Q: The target is an NlpC/P60 domain-containing protein from Gemmatimonadota.

Target sequence, possibly a single domain: MWGGTQDNGFDCSGLIQYAYGQHGIRLPRMSRDQAHAGAEVTPVADALRPGDILLFSARPGAGVTHVGLYVGELKFIHSSNRGVKLSRLDPADPEGAYWLDRWVGARRVIP

Starting nanobody binder, numbered sequentially: DVQLVESGGGLVQPGGSLRLSCAASESSYFRGIMAWYRQGPGEQRELVAVINRGDRTHYADSVKGRFTISRDNAKNMVYLLMSNLRPEDTAVYYCNRNGLPPWGQGTQVTVSS

Folding the sequences together gives this model.
């Protein structure tokens, strides 16, 4: 695929593991295990810092099924079925509302 | 547009209790993370309590053991049970989703002898 995000080797937890691995920090491979990495961060916008791992759940009771890497300014990167994507925690945006409905926690690996 | 309506505030003596309620105009709005904030006179709005989608809770240190956040997803209601109230709990209380707009009018809680 020309010019688009082409990231055939990454899912969302793999992207986070890779990014932190580049800085010498080993994280679990699976999103459900990343859900317990580091320190718990209260999942409200004003508590987030760049580098925090956002935890999402597709449906009630499903546990953590998707993760993202917070990059500041209510933005996060994550892996979609089309590759790495930048999304926003913006309730006025339909995609942002979708992720806010599914946001269940956050973790901070780098103090 | 989603509208948030807080209620249940009032004047109460120190040591007393109140239960605040929060309703939203959109039924799915409360499926995510809900929070209570408060703002005292001349102060910045501060986080008081959080309930996440799995009903895990978090509290500001100043209210731990005294306040309880809960929700009833069938009624689309979020509550804050406040007990052993102190004068420093005097504030306008707001319910909110994730600390993001929109914000309601809030409900005034005054703790005074």
């Amino acid at each position: 695929m020309w010019g688009g995000t082409q990231d055939n080797g990454f899912d969302c937890s793999g992207l986070i593991q890779y990014a932190y691995g580049q800085h010498g920090i080993r994280l679990p491979r699976m999103s459900r295990d990343q859900a317990h990495a580091g320190a718990e961060v209260t999942p409200v916008a004003d508590a987030l810092r760049p580098g925090d791992i956002l935890l999402f759940s597709a449906r009630p009771g499903a546990g953590v099924t998707h993760v993202g890497l917070y990059v500041g300014e209510l933005k996060f990167i994550h892996s979609s079925n089309r590759g790495v994507k930048l999304s926003r925690l913006d309730p006025a945006d339909p995609e942002g509302a979708y992720w806010l409905d599914r946001w269940v926690g956050a973790r901070r690996v780098i103090p | 547009d989603v509208q948030l309506v807080e209620s249940g505030g009032g004047l109460v003596q120190p040591g007393g209790s109140l239960r605040l309620s929060c309703a939203a105009s959109e039924s799915s709005y409360f499926r995510g993370i809900m929070a209570w904030y408060r703002q005292g006179p001349g102060e910045q709005r501060e986080l008081v309590a959080v309930i996440n989608r799995g009903d895990r809770t978090h509290y500001a240190d100043s209210v731990k053991g005294r306040f309880t956040i809960s929700r009833d997803n069938a009624k689309n209601m979020v509550y804050l049970l406040m007990s052993n109230l102190r004068p420093e709990d005097t504030a306008v209380y707001y319910c909110n989703r994730n600390g993001l707009p929109p914000w309601g009018q809030g409900t005034q809680v005054t703790v005074s002898s």

A: Every structure and effect here is computed, with designs compared by their predicted interfaces, and nothing is measured.

Q: The first trial swaps the binder's arginine 97 to tyrosine, in CDR3. Is this variant worth pursuing for binding?

A: Yes, it is predicted to bind better, and becomes the incumbent, the design that further swaps build on. Arg97 forms a salt bridge with target Asp101, whereas Tyr97 lies against target Pro91 and Leu100. Binder Asn52 also gains contact with target Val104. Covering nonpolar surface with a ring seems to be worth more here than the charge pair.

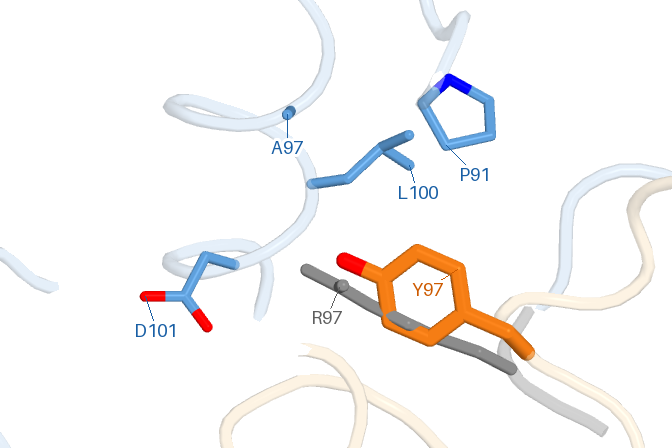
Arginine 97 to tyrosine near target Pro91, Leu100 and Asp101, with the old side chain gray, the new one orange and target residues blue. The close-ups each come from a single predicted structure, whose polar contacts are dashed; some don't hold up in repeat predictions, and the text doesn't count them.

Q: Estimate whether histidine 58 to tyrosine, in CDR2, improves, impairs or maintains binding.

A: It likely improves it, and is carried forward. Both rings rest against target Glu40, Thr42 and Pro43, but tyrosine adds a hydrogen bond to Glu40, plausibly through its far-reaching hydroxyl. That appears to outweigh binder Asn52 losing its packing with target Val104.

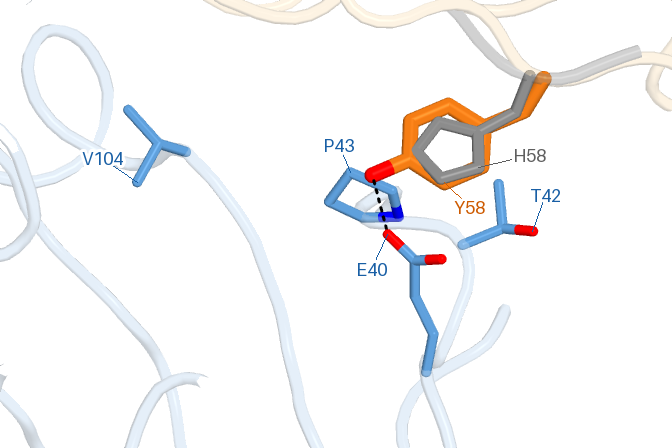
Histidine 58 to tyrosine beside target Glu40, Thr42 and Pro43.

Q: True or false: compared with the incumbent, swapping the binder's CDR3 leucine 100 to tyrosine changes binding very little.

A: False; predicted binding deteriorates sharply. Leucine nestles among target Ala45, Leu74, Pro91 and Leu100. Tyrosine keeps Ala45 and Leu74 but trades the others for Asp46, while binder Tyr97 loses a hydrogen bond to target Asp101 and binder Asn98 parts from target Leu100. The ring probably fits this hydrophobic patch poorly and disturbs the loop.

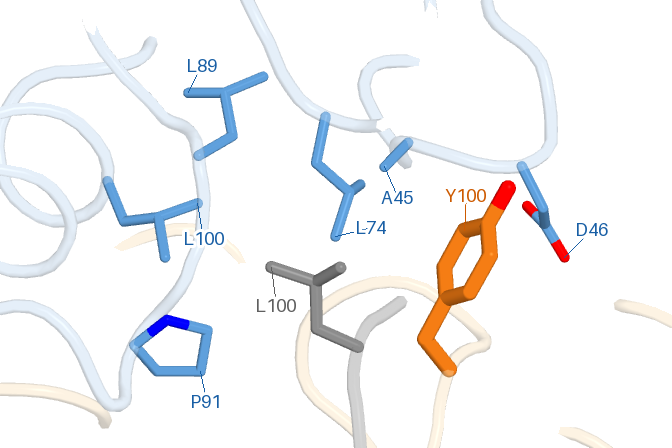
Binder leucine 100 to tyrosine among target Ala45, Asp46, Leu74, Pro91 and Leu100.

Q: Does asparagine 52 to leucine, together with tyrosine 58 to methionine, both in CDR2, strengthen binding?

A: No, modelled binding gets weaker. Leu52 touches target Pro43 but cannot make asparagine's hydrogen bond to the target's Val104 backbone. Met58 stays against target Glu40 and Thr42, without the Glu40 hydrogen bond or the Pro43 contact. Both swaps remove polar links, so neither can be blamed alone.

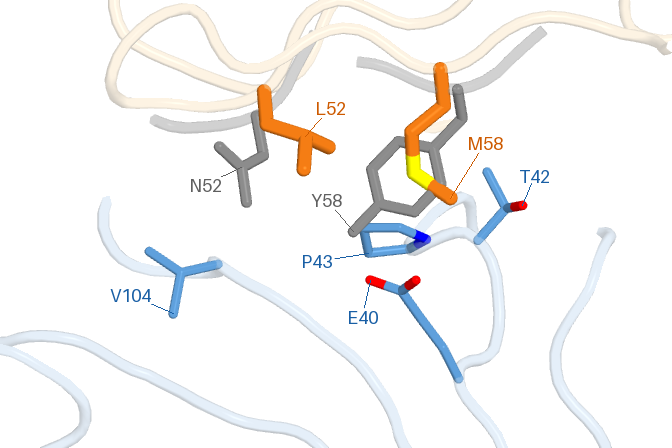
Asparagine 52 to leucine and tyrosine 58 to methionine near target Glu40, Thr42, Pro43 and Val104.

Q: Is the tyrosine 58 to glutamine variant a worse binder than the incumbent?

A: Yes, it is predicted to be worse. Glutamine hydrogen-bonds to target Glu40 and Thr42, but of the ring's packing only the Thr42 contact survives, and binder Val50 loses touch with target Val44. Hydrogen bonds apparently cannot replace a broad aromatic face here.

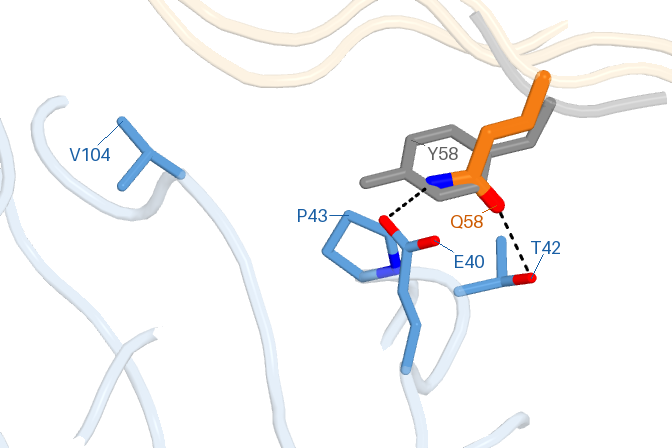
Tyrosine 58 to glutamine beside target Glu40, Thr42 and Pro43.

Q: Does valine 50 to leucine, in CDR2, tend to improve or spoil binding?

A: It spoils it badly in the prediction. Valine sits against target Thr42 and Val44, while leucine meets Pro43 instead, and the binder's framework Tyr37 loses its hydrogen bond to target Asp46. The longer side chain may push apart surfaces that fit closely.

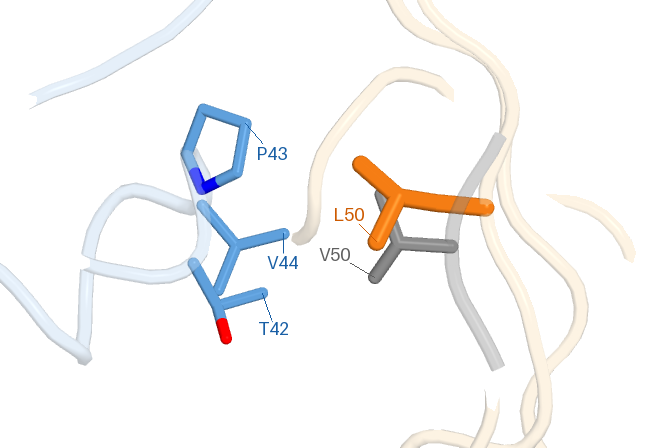
Valine 50 to leucine by target Thr42, Pro43 and Val44.

Q: Is tyrosine 97 to glycine worth pursuing?

A: No, it is expected to bind worse. In the incumbent, Tyr97 leans on target Leu100 and hydrogen-bonds to Asp101, including its backbone. Glycine makes no lasting contact, and the binder's Leu100 also loses the target's Leu100. The ring may help support its neighbours.

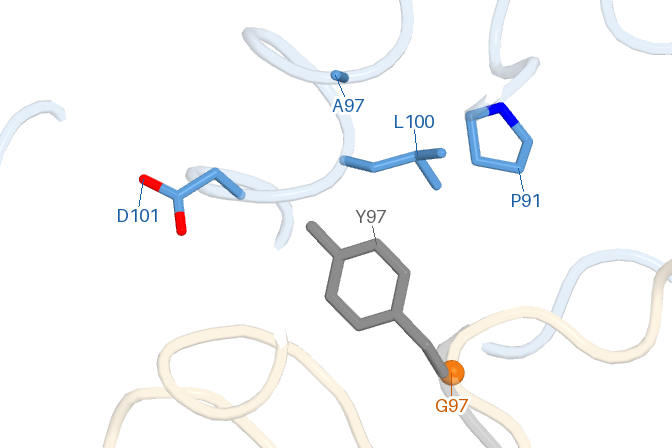
Tyrosine 97 to glycine near target Pro91, Leu100 and Asp101.

Q: Estimate the effect of tyrosine 97 to tryptophan.

A: It likely impairs binding, and by a lot. Tryptophan contacts target Pro91 and Leu100 but lacks tyrosine's hydrogen bonds to Asp101. A new salt bridge from binder Arg53 to that aspartate does not compensate. Since even glycine costs less, the larger ring's shape probably matters beyond the missing bonds.

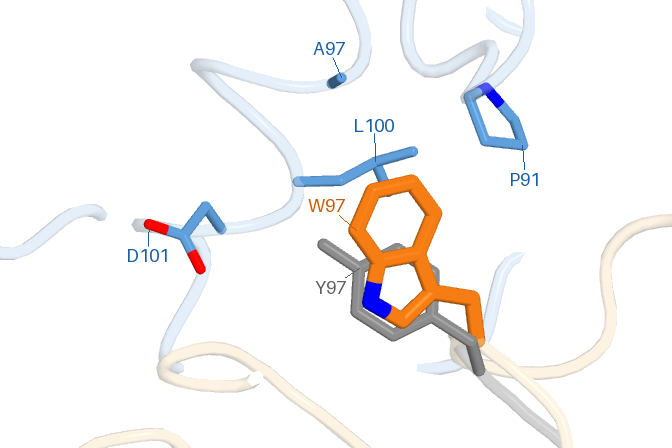
Tyrosine 97 to tryptophan near target Pro91, Leu100 and Asp101.

Q: True or false: glycine 54 to asparagine in CDR2, with asparagine 98 to alanine in CDR3, changes binding very little.

A: False; predicted binding improves, and this becomes the incumbent. Asn54 hydrogen-bonds to the target's Gly61 backbone, where glycine had no stable contact. Ala98 keeps the backbone-to-backbone bond with target Ala45 but gives up asparagine's packing with target Leu100 and Trp103, and binder Tyr97 loses a hydrogen bond to target Asp101. The new bond could help, as could a smaller residue at 98, but the trial cannot separate them.

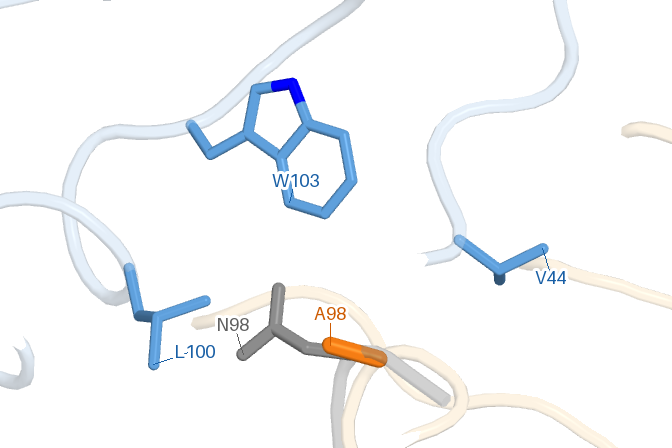
Asparagine 98 to alanine near target Val44, Leu100 and Trp103.

Q: Does glycine 99 to tyrosine, in CDR3, strengthen binding?

A: No, computed binding gets weaker. Glycine only grazes target Val44, Ala45 and Asp46, and tyrosine presses against Asp46. Added contact brings no benefit, perhaps because the loop needs glycine's small size or backbone freedom.

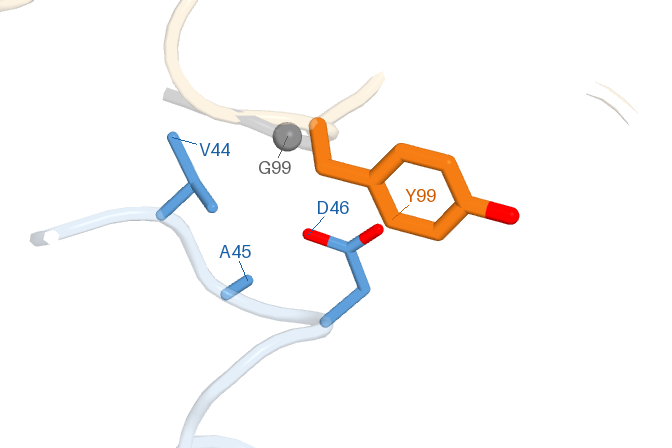
Glycine 99 to tyrosine beside target Val44, Ala45 and Asp46.

Q: Is the glycine 99 to lysine variant worse than the incumbent?

A: Yes, far worse by prediction. Lysine replaces glycine's light touch with a salt bridge to target Asp46, but binder Tyr37 loses both its hydrogen bond and its packing with that residue. The new charge pair seems to displace a more valuable partner.

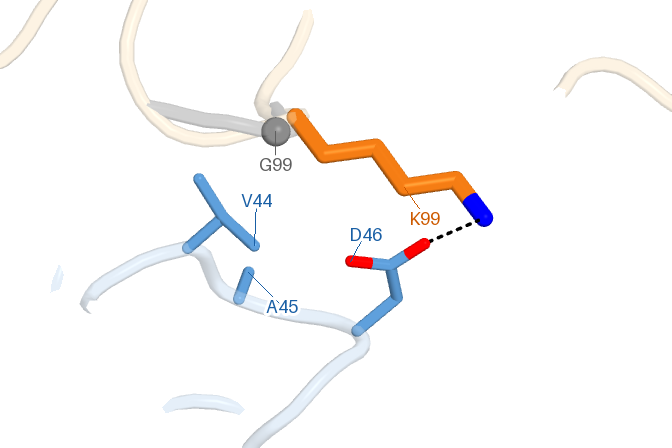
Glycine 99 to lysine beside target Val44, Ala45 and Asp46.

Q: Does asparagine 52 to lysine tend to help or harm binding?

A: It tends to harm modelled binding. Lysine trades the hydrogen bond to the target's Val104 backbone for contact with Pro43. Binder Asn54 also loses its bond to target Gly61, and binder Arg56 and Tyr58 lose their polar links to target Glu40. A short polar residue at 52 may keep CDR2 in position.

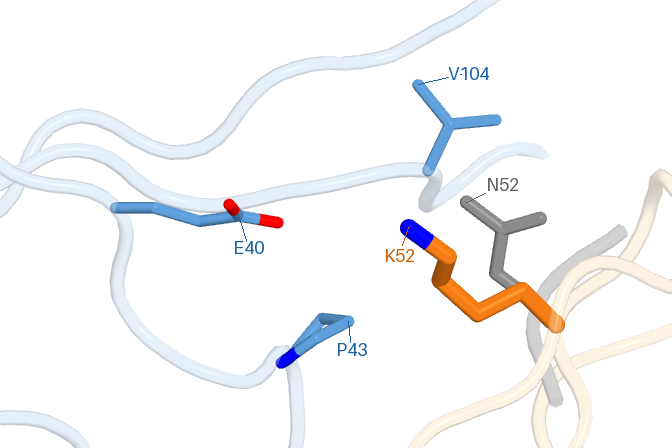
Asparagine 52 to lysine near target Glu40, Pro43 and Val104.

Q: Is serine 28 to tyrosine, in CDR1, worth pursuing?

A: Not for binding, which is predicted to stay about the same, so the incumbent stands. Either residue merely brushes target Asp101, suggesting that this position is too peripheral for a ring to help.

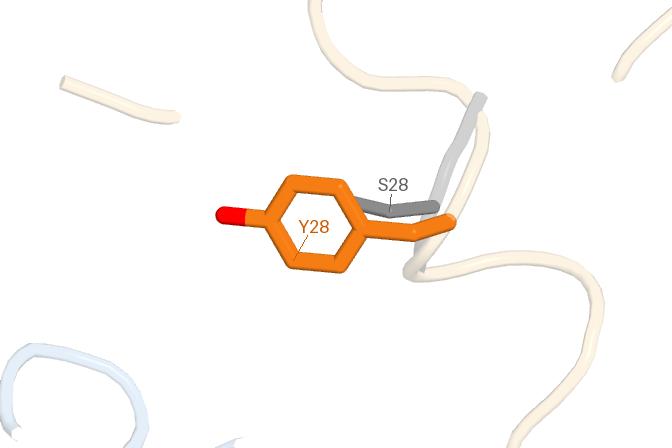
Serine 28 to tyrosine, with no target residue close enough to be drawn.

Q: Estimate what alanine 98 to leucine does to binding.

A: It likely impairs it. Leucine gains packing with target Ala45 and Pro91, but the backbone hydrogen bond moves from Ala45 to Asp46, and the binder's Leu100 loses target Ala45 and Leu100. The extra bulk appears to shift CDR3 at its neighbour's expense.

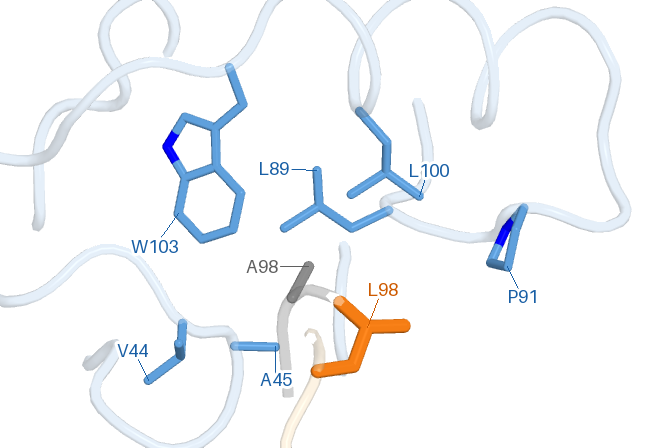
Alanine 98 to leucine near target Ala45, Pro91, Leu100 and Trp103.

Q: True or false: tyrosine 97 to isoleucine with glycine 99 to methionine makes little difference.

A: False; predicted binding deteriorates. Ile97 loses tyrosine's contact with target Leu100 and finds no firm replacement. Met99 lies closer against target Val44 and Asp46 than glycine does, while binder Tyr37 loses its hold on Asp46. Either swap could be responsible.

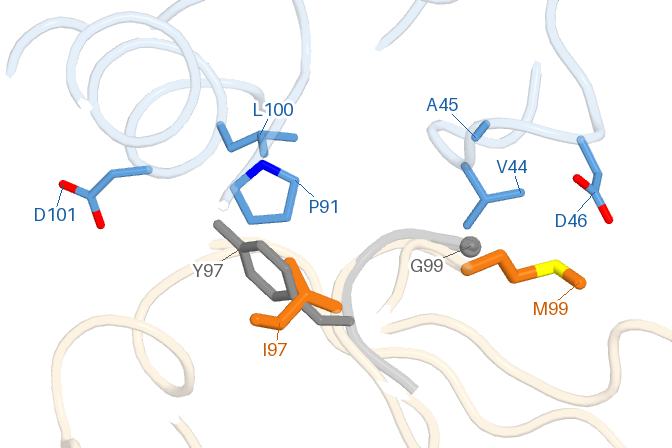
Tyrosine 97 to isoleucine and glycine 99 to methionine near target Val44, Asp46 and Leu100.

Q: Does arginine 53 to asparagine, in CDR2, strengthen binding?

A: No, computed binding stays about the same, and Arg53 remains. Arginine hydrogen-bonds to the backbone of target Ser57 and Asp101 and lies along Arg59, Pro60, Asp101, Arg102 and Val104. Asparagine keeps only the Asp101 backbone bond. Relief of charge repulsion with target Arg102 may offset the lost contacts.

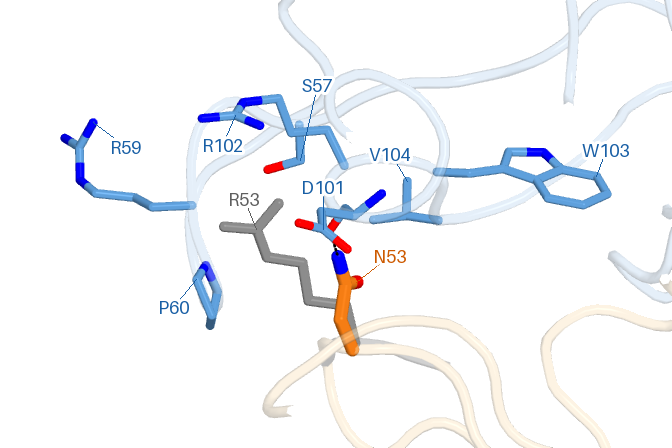
Arginine 53 to asparagine among target Ser57, Arg59, Asp101 and Arg102.

Q: Is a variant with glycine 32 to alanine, in CDR1, and glycine 99 to threonine worse than the incumbent?

A: Yes, it is expected to be worse. Ala32 skims target Asp101, as glycine does, and now Leu100 too, while Thr99 grazes only target Ala45. Binder Tyr37 loses packing with target Asp46, and binder Leu100 with target Ala45. This resembles other swaps at 99, though Ala32 may contribute.

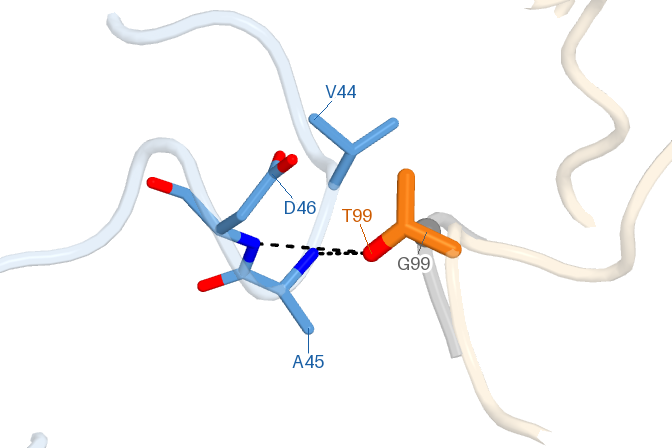
Glycine 99 to threonine beside target Val44, Ala45 and Asp46.

Q: Does glycine 99 to leucine tend to improve or spoil binding?

A: It spoils predicted binding severely. Leucine settles against target Val44 and Ala45, which glycine only brushes, and binder Tyr97 gains hydrogen bonds to the backbone of target Leu100 and Asp101. However, binder Tyr37 again loses its bond and packing with target Asp46. There seems to be no room for a side chain without rearranging the interface.

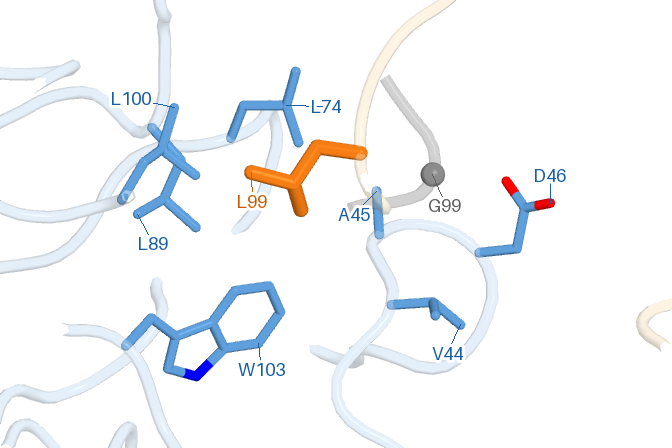
Glycine 99 to leucine beside target Val44, Ala45 and Asp46.

Q: Is isoleucine 33 to proline, in CDR1, worth pursuing?

A: Not for binding; the prediction is essentially unchanged, so Ile33 stays. Both residues contact target Pro43 and Trp103, so either nonpolar shape seems adequate. Binder Arg31, Arg53 and Tyr97 gain contacts without evident benefit.

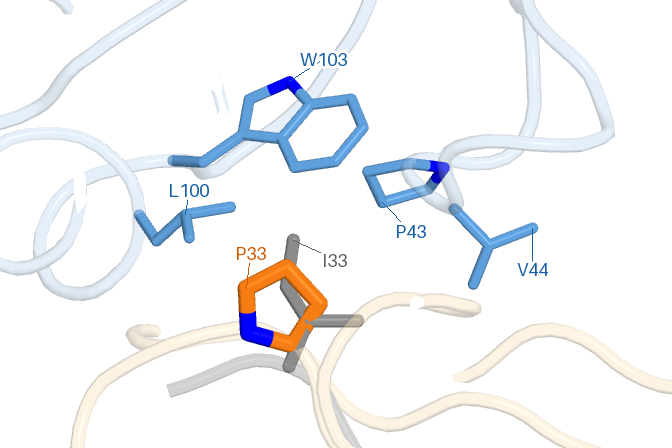
Isoleucine 33 to proline near target Pro43 and Trp103.

Q: Which design is best overall?

A: The incumbent, carrying arginine 97 to tyrosine, histidine 58 to tyrosine, glycine 54 to asparagine and asparagine 98 to alanine. It is predicted to bind far better than the start, with a confidently modelled interface.

Its sequence: DVQLVESGGGLVQPGGSLRLSCAASESSYFRGIMAWYRQGPGEQRELVAVINRNDRTYYADSVKGRFTISRDNAKNMVYLLMSNLRPEDTAVYYCNYAGLPPWGQGTQVTVSS

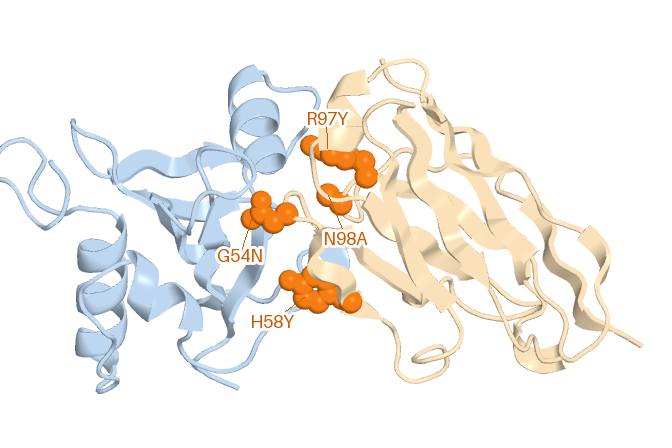
The final complex, target pale blue and binder pale orange, with side chains that differ from the start as orange spheres.

Q: What does this target want from a binder?

A: The predictions favor closely fitted nonpolar contacts bordered by hydrogen bonds. In CDR3, they favor leucine at 100 for the target's Ala45, Leu74, Pro91 and Leu100 patch, tyrosine at 97 against target Leu100, and glycine at 99, which appears to leave binder Tyr37 free to engage target Asp46. Alanine at 98 preserves the backbone pairing with target Ala45.

In CDR2, they favor compact valine at 50 against target Thr42 and Val44, tyrosine at 58 for packing and a hydrogen bond to target Glu40, and asparagine at 52 for the target's Val104 backbone. Asn54 reaches the target's Gly61 backbone, though its benefit is seen only together with Ala98. Binder positions 28, 33 and 53 tolerate the swaps tried.

The predictions argue against extra bulk at binder positions 50, 98, 99 and 100, against tryptophan or glycine at 97, and against lysine at 52. A new contact, even a salt bridge, tends not to pay when it dislodges the binder's existing ones.